Designing a minibinder against an ABC-three component systems C-terminal domain-containing protein

Target, from the Bacteroidota/Chlorobiota group: MDQKVDNRQPIDSQVNIGKNEGNIYLSKKSRFSQRFEKLNSEVAQNEKYDEIFDDLKYYRTKLDGLDMPTKLRDGGFHFREIMTATRKKEKYAKKAERFKFFESAQWIDCQLFAKILDEYNVHVMPLIIQGANQHQIMTVVSEKVVNPVLELINVEGEKDEVLNYDAEDIYGMIYYLTGQCHINWKNYDNIQPGI

Starting binder: SKLLDEYEELLKMNDIADLLVYSYFYLEEMSEKASSKYKEIAEKIRDILEELKKNKDNMTDEQLERAKKVIEEIMELLEEE

Backbone model:
């Protein structure tokens, strides 16, 4: 009998997968969507949170290194592109400062930073290590980092009345992380291709 | 170049100061090759950079506002070309 399966293998896992697939999809309201809705209420009621999440402090801590304009220049960005990136970063930073003491805004930014860094590490860093040119890298950034994050926000933040993040804001977050030394645009450590 | 060495410490102050240093040398190069408009903006940048050298701890609100205005002037100039 398959019910003696504790010692027998992953058969129970397969049954659970089928059940979870149907129930999870149909009944879930995502934590992301709930946080956008809660943020509207927090702002309307001026319900401030007087601490900063440890994860958000991490993303906002400079990891000792070059400033953003130099990192972009080293990565092959032209002067006009660096000027525009600085404006986008400052726009995001101003919005982040305005809402920094709302708990749900902190949570949302933590999740977006984490997703951005994950997508960068998976899709962008390998291209930088391989020596891809700046145009190739930025095409992948648009397709694999910015667009997926923006789609998440558009779906989950449909009712957002506060942050109203758009593509320019997502690039601003990328450049903010660049200035905090969490994202680089050159293979400073000389990691060999294939890693 | 040797001029970049003059402002080396400002490259580590913050992103705006780094951008001002980069902009200064970019505009100085362009003023030698193109038009005196670049030189006028570069002189405004140099004034800010000299002030920052005297107080390396922080950019004041007045200095930040002036820096942002100069950056906008550069952006407008680049769009004309």
């Amino acid at each position: 009998m398959d019910q003696k399966v504790d010692n027998r293998q992953p058969i129970d896992s397969q049954v659970n997968i089928g059940k979870n697939e149907g129930n999870i999809y149909l009944s879930k309201k995502s934590r992301f969507s709930q946080r956008f809705e809660k943020l509207n209420s927090e702002v309307a009621q001026n319900e401030k949170y007087d601490e900063i999440f440890d994860d958000l402090k991490y993303y906002r801590t400079k990891l000792d290194g070059l400033d953003m304009p130099t990192k972009l220049r080293d990565g092959g960005f032209h002067f006009r592109e660096i000027m525009t990136a600085t404006r986008k970063k400052e726009k995001y930073a101003k919005k982040a400062e305005r809402f920094k003491f709302f708990e749900s805004a902190q949570w949302i930014d933590c999740q977006l930073f984490a997703k951005i860094l994950d997508e960068y590490n998976v899709h962008v860093m390998p291209l930088i290590i391989q020596g891809a040119n700046q145009h190739q890298i930025m095409t992948v950034v648009s397709e694999k980092v910015v667009n997926p994050v923006l789609e998440l926000i558009n779906v989950e933040g449909e009712k957002d009345e506060v942050l109203n993040y758009d593509a320019e804001d997502i690039y601003g977050m990328i450049y903010y992380l660049t200035g905090q030394c969490h994202i680089n645009w050159k293979n400073y450590d000389n990691i060999q291709p294939g890693i | 170049s040797k001029l970049l060495d003059e402002y080396e410490e400002l490259l580590k102050m913050n992103d705006i100061a780094d951008l001002l240093v980069y902009s200064y040398f970019y505009l100085e190069e362009m003023s030698e090759k193109a038009s005196s408009k670049y030189k006028e903006i570069a002189e405004k940048i140099r004034d800010i950079l000299e002030e920052l050298k005297k107080n390396k701890d922080n950019m004041t609100d007045e200095q930040l506002e002036r820096a942002k205005k100069v950056i906008e002037e550069i952006m407008e100039l680049l769009e004309e070309e």

All structures, and all effects of swaps on binding, are computed rather than measured.

1. What does N14H/Y22L do to the starting binder? Result: predicted binding is reduced. Binder Tyr22, on helix 2, rests against target Arg73, Phe79 and Ile82, while binder Asn14, in a loop, only grazes target Asp67. The variant cannot be placed reliably on the target. Losing the broad aromatic ring is a plausible cause, though the swaps are not tested separately.

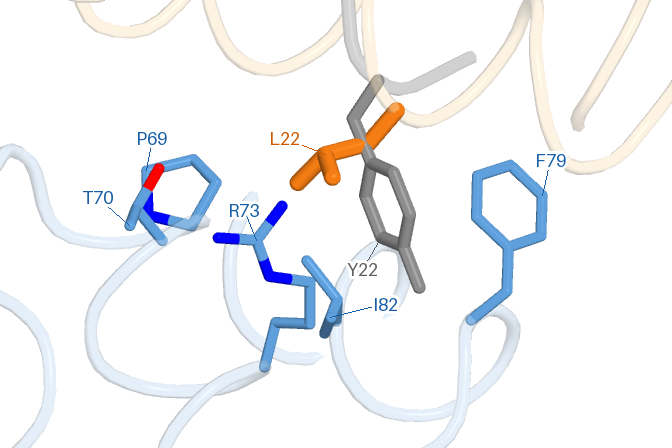
Y22L near target Arg73, Phe79 and Ile82, with the old side chain gray, the new one orange and target residues blue. These views use one predicted model apiece and draw its polar contacts as dashes; only those that persist from model to model count as bonds in the text.

2. How does the starting binder respond to D18Q? Result: predicted binding is greatly improved. Binder Asp18, on helix 2, hydrogen-bonds to the side chain and backbone of target Thr70, but lies close to the similarly negative target Asp67. Glutamine keeps both bonds without the charge, so relief from repulsion probably explains the gain. This becomes the best design so far.

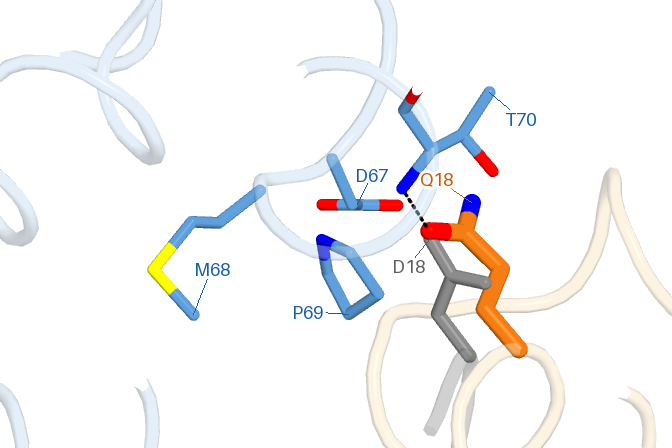
D18Q beside target Asp67, Pro69 and Thr70.

3. With Gln18 in the binder, what follows from Q18Y/Y22L? Result: predicted binding is sharply reduced. In the best design so far, binder Gln18 and Tyr22 both hydrogen-bond to target Thr70 and lean on target Pro69. With both replaced, no dependable complex emerges, perhaps because that shared grip is disrupted.

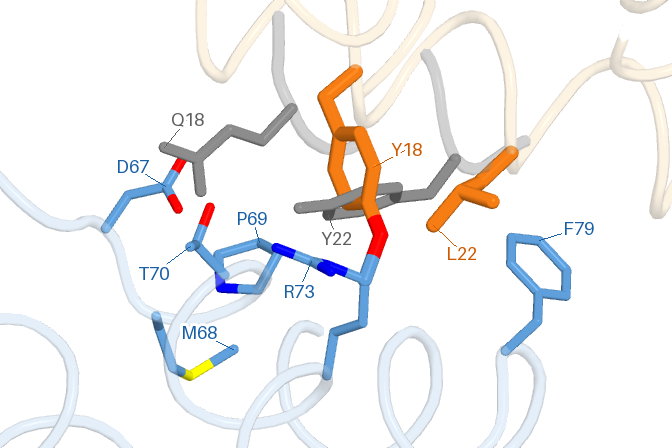
Q18Y/Y22L with target Pro69, Thr70, Arg73 and Phe79.

4. What about F25E/L27F, farther along helix 2? Result: predicted binding is improved. Binder Phe25 hardly reaches target Arg73, whereas glutamate forms a salt bridge with it. Binder Leu27 has no consistent partner, whereas phenylalanine meets target Phe79. Charge pairing, aromatic packing or both may contribute. The two swaps join D18Q in the best design so far.

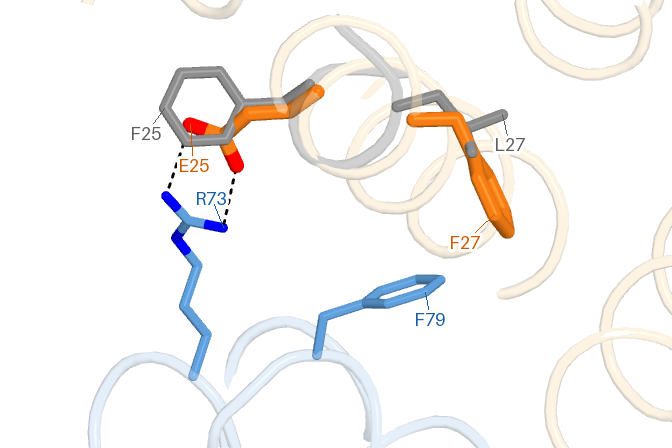
F25E/L27F with target Arg73 and Phe79.

5. Starting from that design, how does D15T/I74F fare? Result: predicted binding is strongly reduced. Binder Asp15 forms a salt bridge with target Lys89, which threonine trades for hydrogen bonds to target Asp67. On helix 4, binder Phe74 keeps the contact with target Met83 and adds target Phe79, but binder Phe27 loses its hold on that ring. Either loss could outweigh the additions.

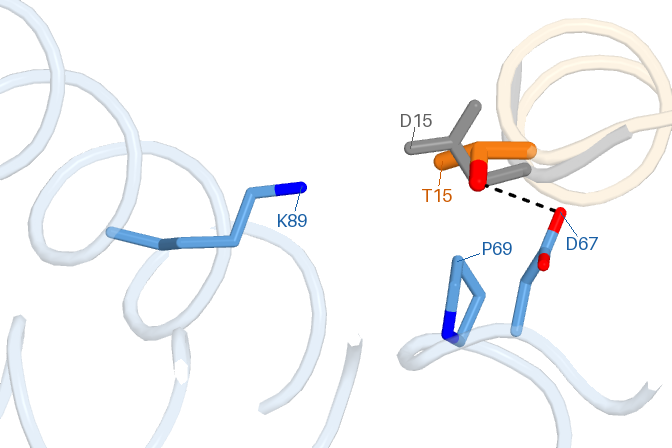
D15T among target Asp67, Pro69 and Lys89.

6. What is the effect of N14W/Q18R? Result: a large reduction in predicted binding. Binder Trp14 finds no lasting contact. Binder Arg18 gains a salt bridge to target Asp67 but gives up glutamine's bond to the backbone of target Thr70. Binder Tyr22 also loses its bond to that threonine, and binder Phe27 leaves target Phe79. A new charge pair may not repay the disturbance around it.

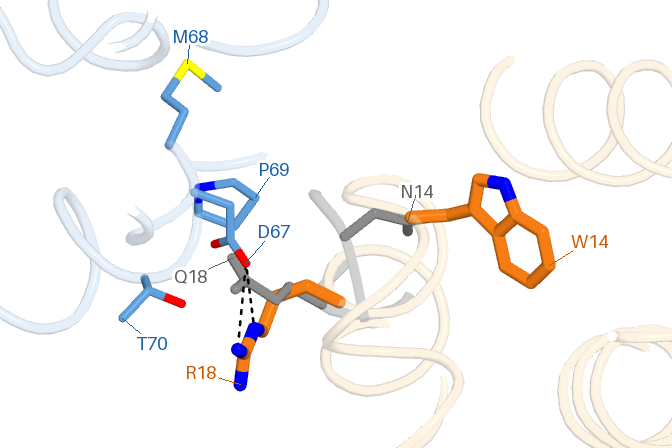
N14W/Q18R near target Asp67, Pro69 and Thr70.

7. How does Q18E/Y22F compare with the best design so far? Result: predicted binding is much reduced. Binder Glu18 keeps both hydrogen bonds to target Thr70 but puts a negative charge back beside target Asp67. Binder Phe22 preserves the ring's packing yet lacks the hydroxyl that bonds to target Thr70. Both costs are plausible, even though the side chains hardly change shape.

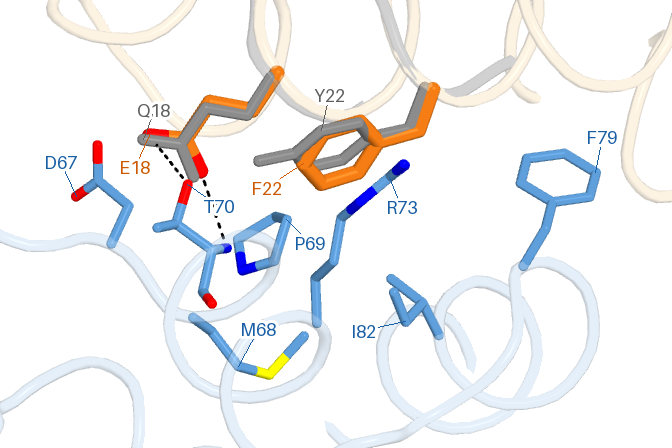
Q18E/Y22F with target Asp67, Thr70, Arg73 and Phe79.

8. What happens with L4S/M75D? Result: predicted binding is heavily reduced. Binder Leu4, on helix 1, only brushes target Arg73, and serine makes no regular contact. Binder Met75 lies across target Met83, Thr86 and Arg87. Aspartate keeps only the first of these and pairs with target Arg80, while the binder shifts and its Gln18 loses the bond to the backbone of target Thr70. A short, charged side chain probably suits this packing site poorly.

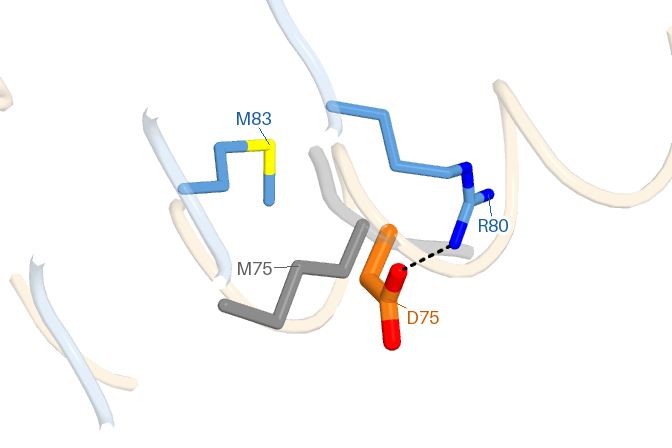
M75D with target Arg80 and Met83, the old binder overlaid on the new pose.

9. Where does D15L/L19P lead? Result: predicted binding is greatly reduced, with no trustworthy arrangement of the two proteins. Leucine cannot reproduce the salt bridge from binder Asp15 to target Lys89. Binder Leu19 touches target Pro69, and a proline in its place, lacking a backbone hydrogen-bond donor, may distort helix 2.

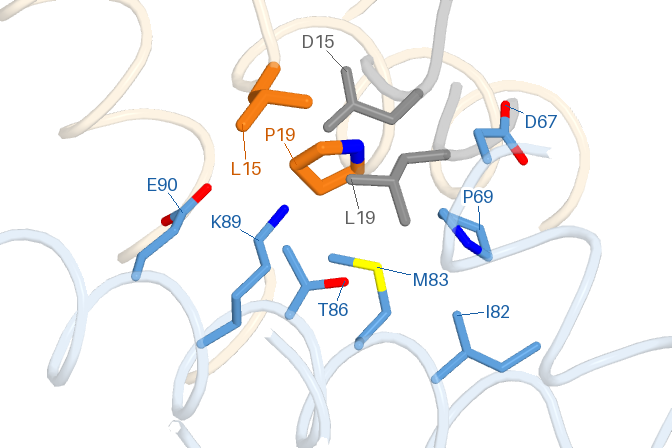
D15L/L19P near target Asp67, Pro69, Met83 and Lys89.

10. And L19E/Y26F? Result: a steep reduction in predicted binding. The first swap puts a charge where binder Leu19 meets the nonpolar ring of target Pro69. The second removes the hydroxyl of binder Tyr26, a residue that lies against target Phe79 and Arg80 and hydrogen-bonds to the latter. Either could matter, but the variant's placement is too uncertain to show new contacts.

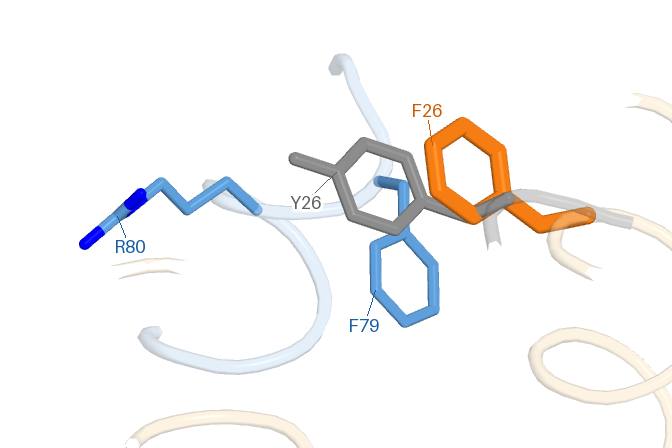
Y26F beside target Phe79 and Arg80.

11. What does S23L do on its own? Result: predicted binding is reduced. Binder Ser23 touches target Phe79, and leucine reaches target Met83 as well. However, the binder moves: its Asp15 loses packing against target Asp67 and Pro69, and its Gln18 loses the bond to the backbone of target Thr70. A small side chain here seems to let helix 2 seat better.

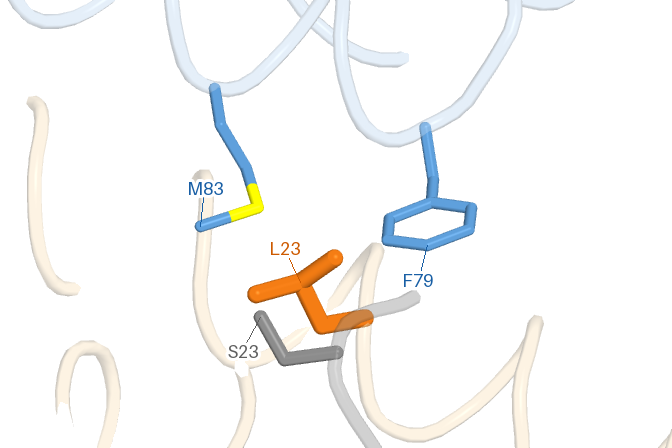
S23L next to target Phe79 and Met83.

12. How does E25D turn out? Result: predicted binding is reduced. Binder Glu25 forms a salt bridge with target Arg73, while aspartate, one carbon shorter, scarcely reaches it. Since the charge is the same and no other contact changes, the comparison suggests that this bridge contributes and depends on side-chain length.

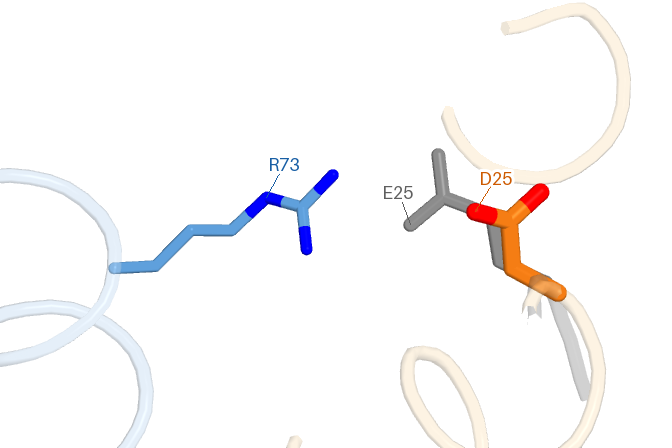
E25D with target Arg73.

13. What comes of L19F/S23L? Result: predicted binding is severely reduced. Binder Leu19 and Ser23, one helical turn apart, face target Pro69 and Phe79 respectively. Enlarging both leaves no convincing bound structure. Crowding is a reasonable guess, consistent with the shift that S23L produces alone.

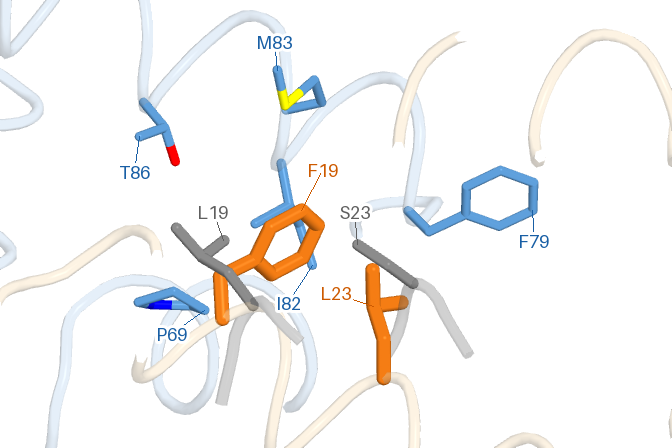
L19F/S23L among target Pro69, Phe79, Ile82 and Met83.

14. How does the binder fare with N14Y/D15L? Result: predicted binding is strongly reduced, and the complex cannot be modelled with confidence. Binder Asn14 has little contact to lose, but binder Asp15 sits against target Asp67 and Pro69 and pairs with target Lys89. Every variant that replaces this aspartate does poorly, which points to the salt bridge, although each carries a second swap.

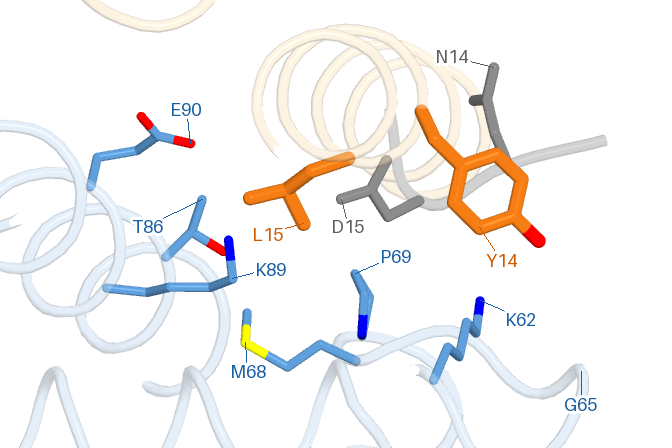
N14Y/D15L near target Met68, Pro69, Lys89 and Glu90.

15. What is the outcome of M75F? Result: predicted binding is essentially unchanged. Phenylalanine covers the same target residues as binder Met75, namely Met83, Thr86 and Arg87, though binder Tyr26 loses its packing against target Arg80. The site apparently accepts either large nonpolar side chain. The best design so far keeps methionine.

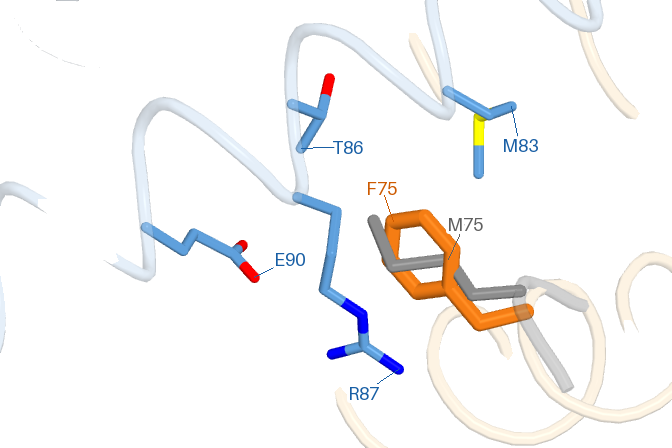
M75F with target Met83, Thr86 and Arg87.

16. What does Y22Q bring? Result: predicted binding is greatly reduced. Binder Tyr22 spans target Pro69, Thr70, Arg73 and Phe79. Glutamine still touches target Pro69 and Phe79 and bonds to the proline's backbone, but lets go of the other two. This single swap is the clearest evidence for tyrosine here, probably because it combines a broad ring with a hydrogen bond to target Thr70.

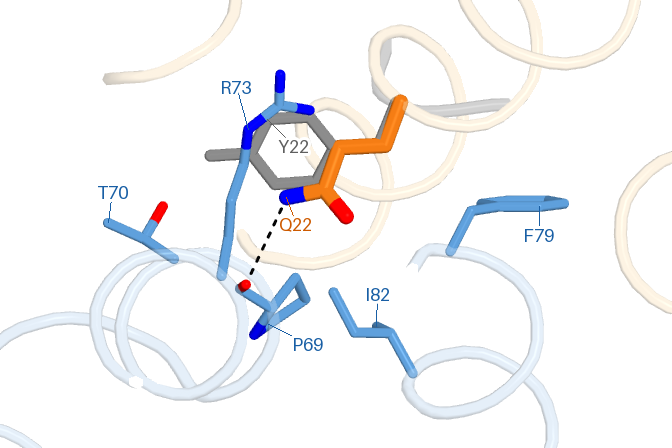
Y22Q amid target Pro69, Thr70, Arg73 and Phe79.

17. What about L19K/M75I? Result: a large reduction in predicted binding, with no credible placement of the binder. Lysine brings a charge to the nonpolar contact between binder Leu19 and target Pro69. Isoleucine, shorter and branched, may not stretch from target Met83 to Arg87 as binder Met75 does. Without new contacts to inspect, the cause stays open.

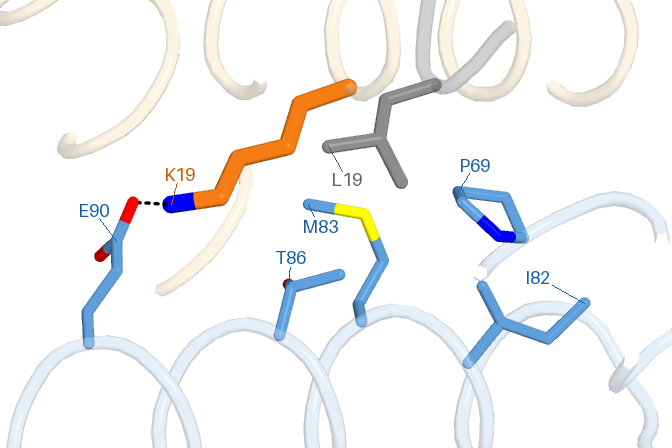
L19K near target Pro69, Ile82, Met83 and Thr86.

18. How does Q18A/Y22E perform? Result: predicted binding is sharply reduced. Binder Ala18 still touches target Pro69 but cannot make glutamine's hydrogen bonds. Binder Glu22 gains a salt bridge to target Arg73 while losing tyrosine's contacts with target Pro69 and Thr70. Neither position now bonds to that threonine, which likely costs more than the bridge returns.

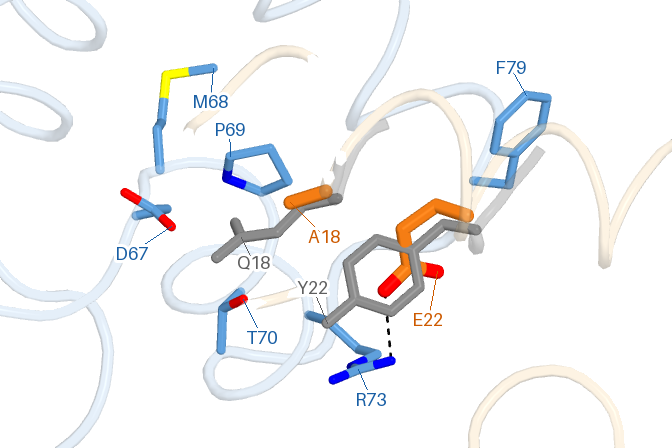
Q18A/Y22E with target Pro69, Thr70, Arg73 and Phe79.

The best design overall is variant 4, which carries D18Q/F25E/L27F. Its interface is modelled with confidence, and its predicted binding is greatly improved over the start.

Final binder: SKLLDEYEELLKMNDIAQLLVYSYEYFEEMSEKASSKYKEIAEKIRDILEELKKNKDNMTDEQLERAKKVIEEIMELLEEE

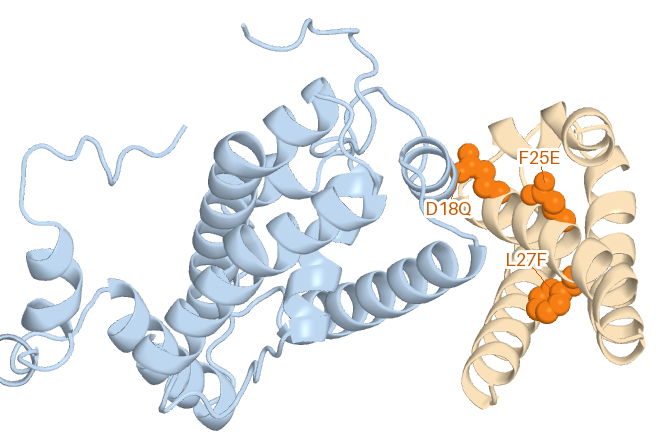
The whole final complex, with the target pale blue, the binder pale orange and the D18Q/F25E/L27F side chains as orange spheres.

The predictions favor a binder whose helix 2 carries most of the interface. At its center, binder Gln18 and Tyr22 cover target Pro69 and hydrogen-bond to target Thr70, so a neutral amide and a hydroxyl-bearing ring are preferred there. Acidic side chains flank them: binder Asp15 pairs with target Lys89, and binder Glu25 is long enough to pair with target Arg73. Binder Leu19 adds a nonpolar contact with target Pro69, while the binder's small Ser23 and aromatic Tyr26 and Phe27 gather around target Phe79.

On helix 4, the binder's nonpolar Ile74, Met75 and Leu78 cover target Met83, with phenylalanine about as suitable at position 75. Binder Glu79 and Glu81 form modelled salt bridges with target Arg87 and Arg80 respectively, though no variant tests them.

The predictions disfavor a negative charge at binder position 18, loss of the ring at 22, a bulkier residue at 23 and a shorter acid at 25. Paired swaps also suggest avoiding replacement of binder Asp15, aspartate at 75, and charge, proline or a large ring at 19. Against this target, a new contact tends to be favored when it leaves the existing hydrogen bonds and salt bridges in place.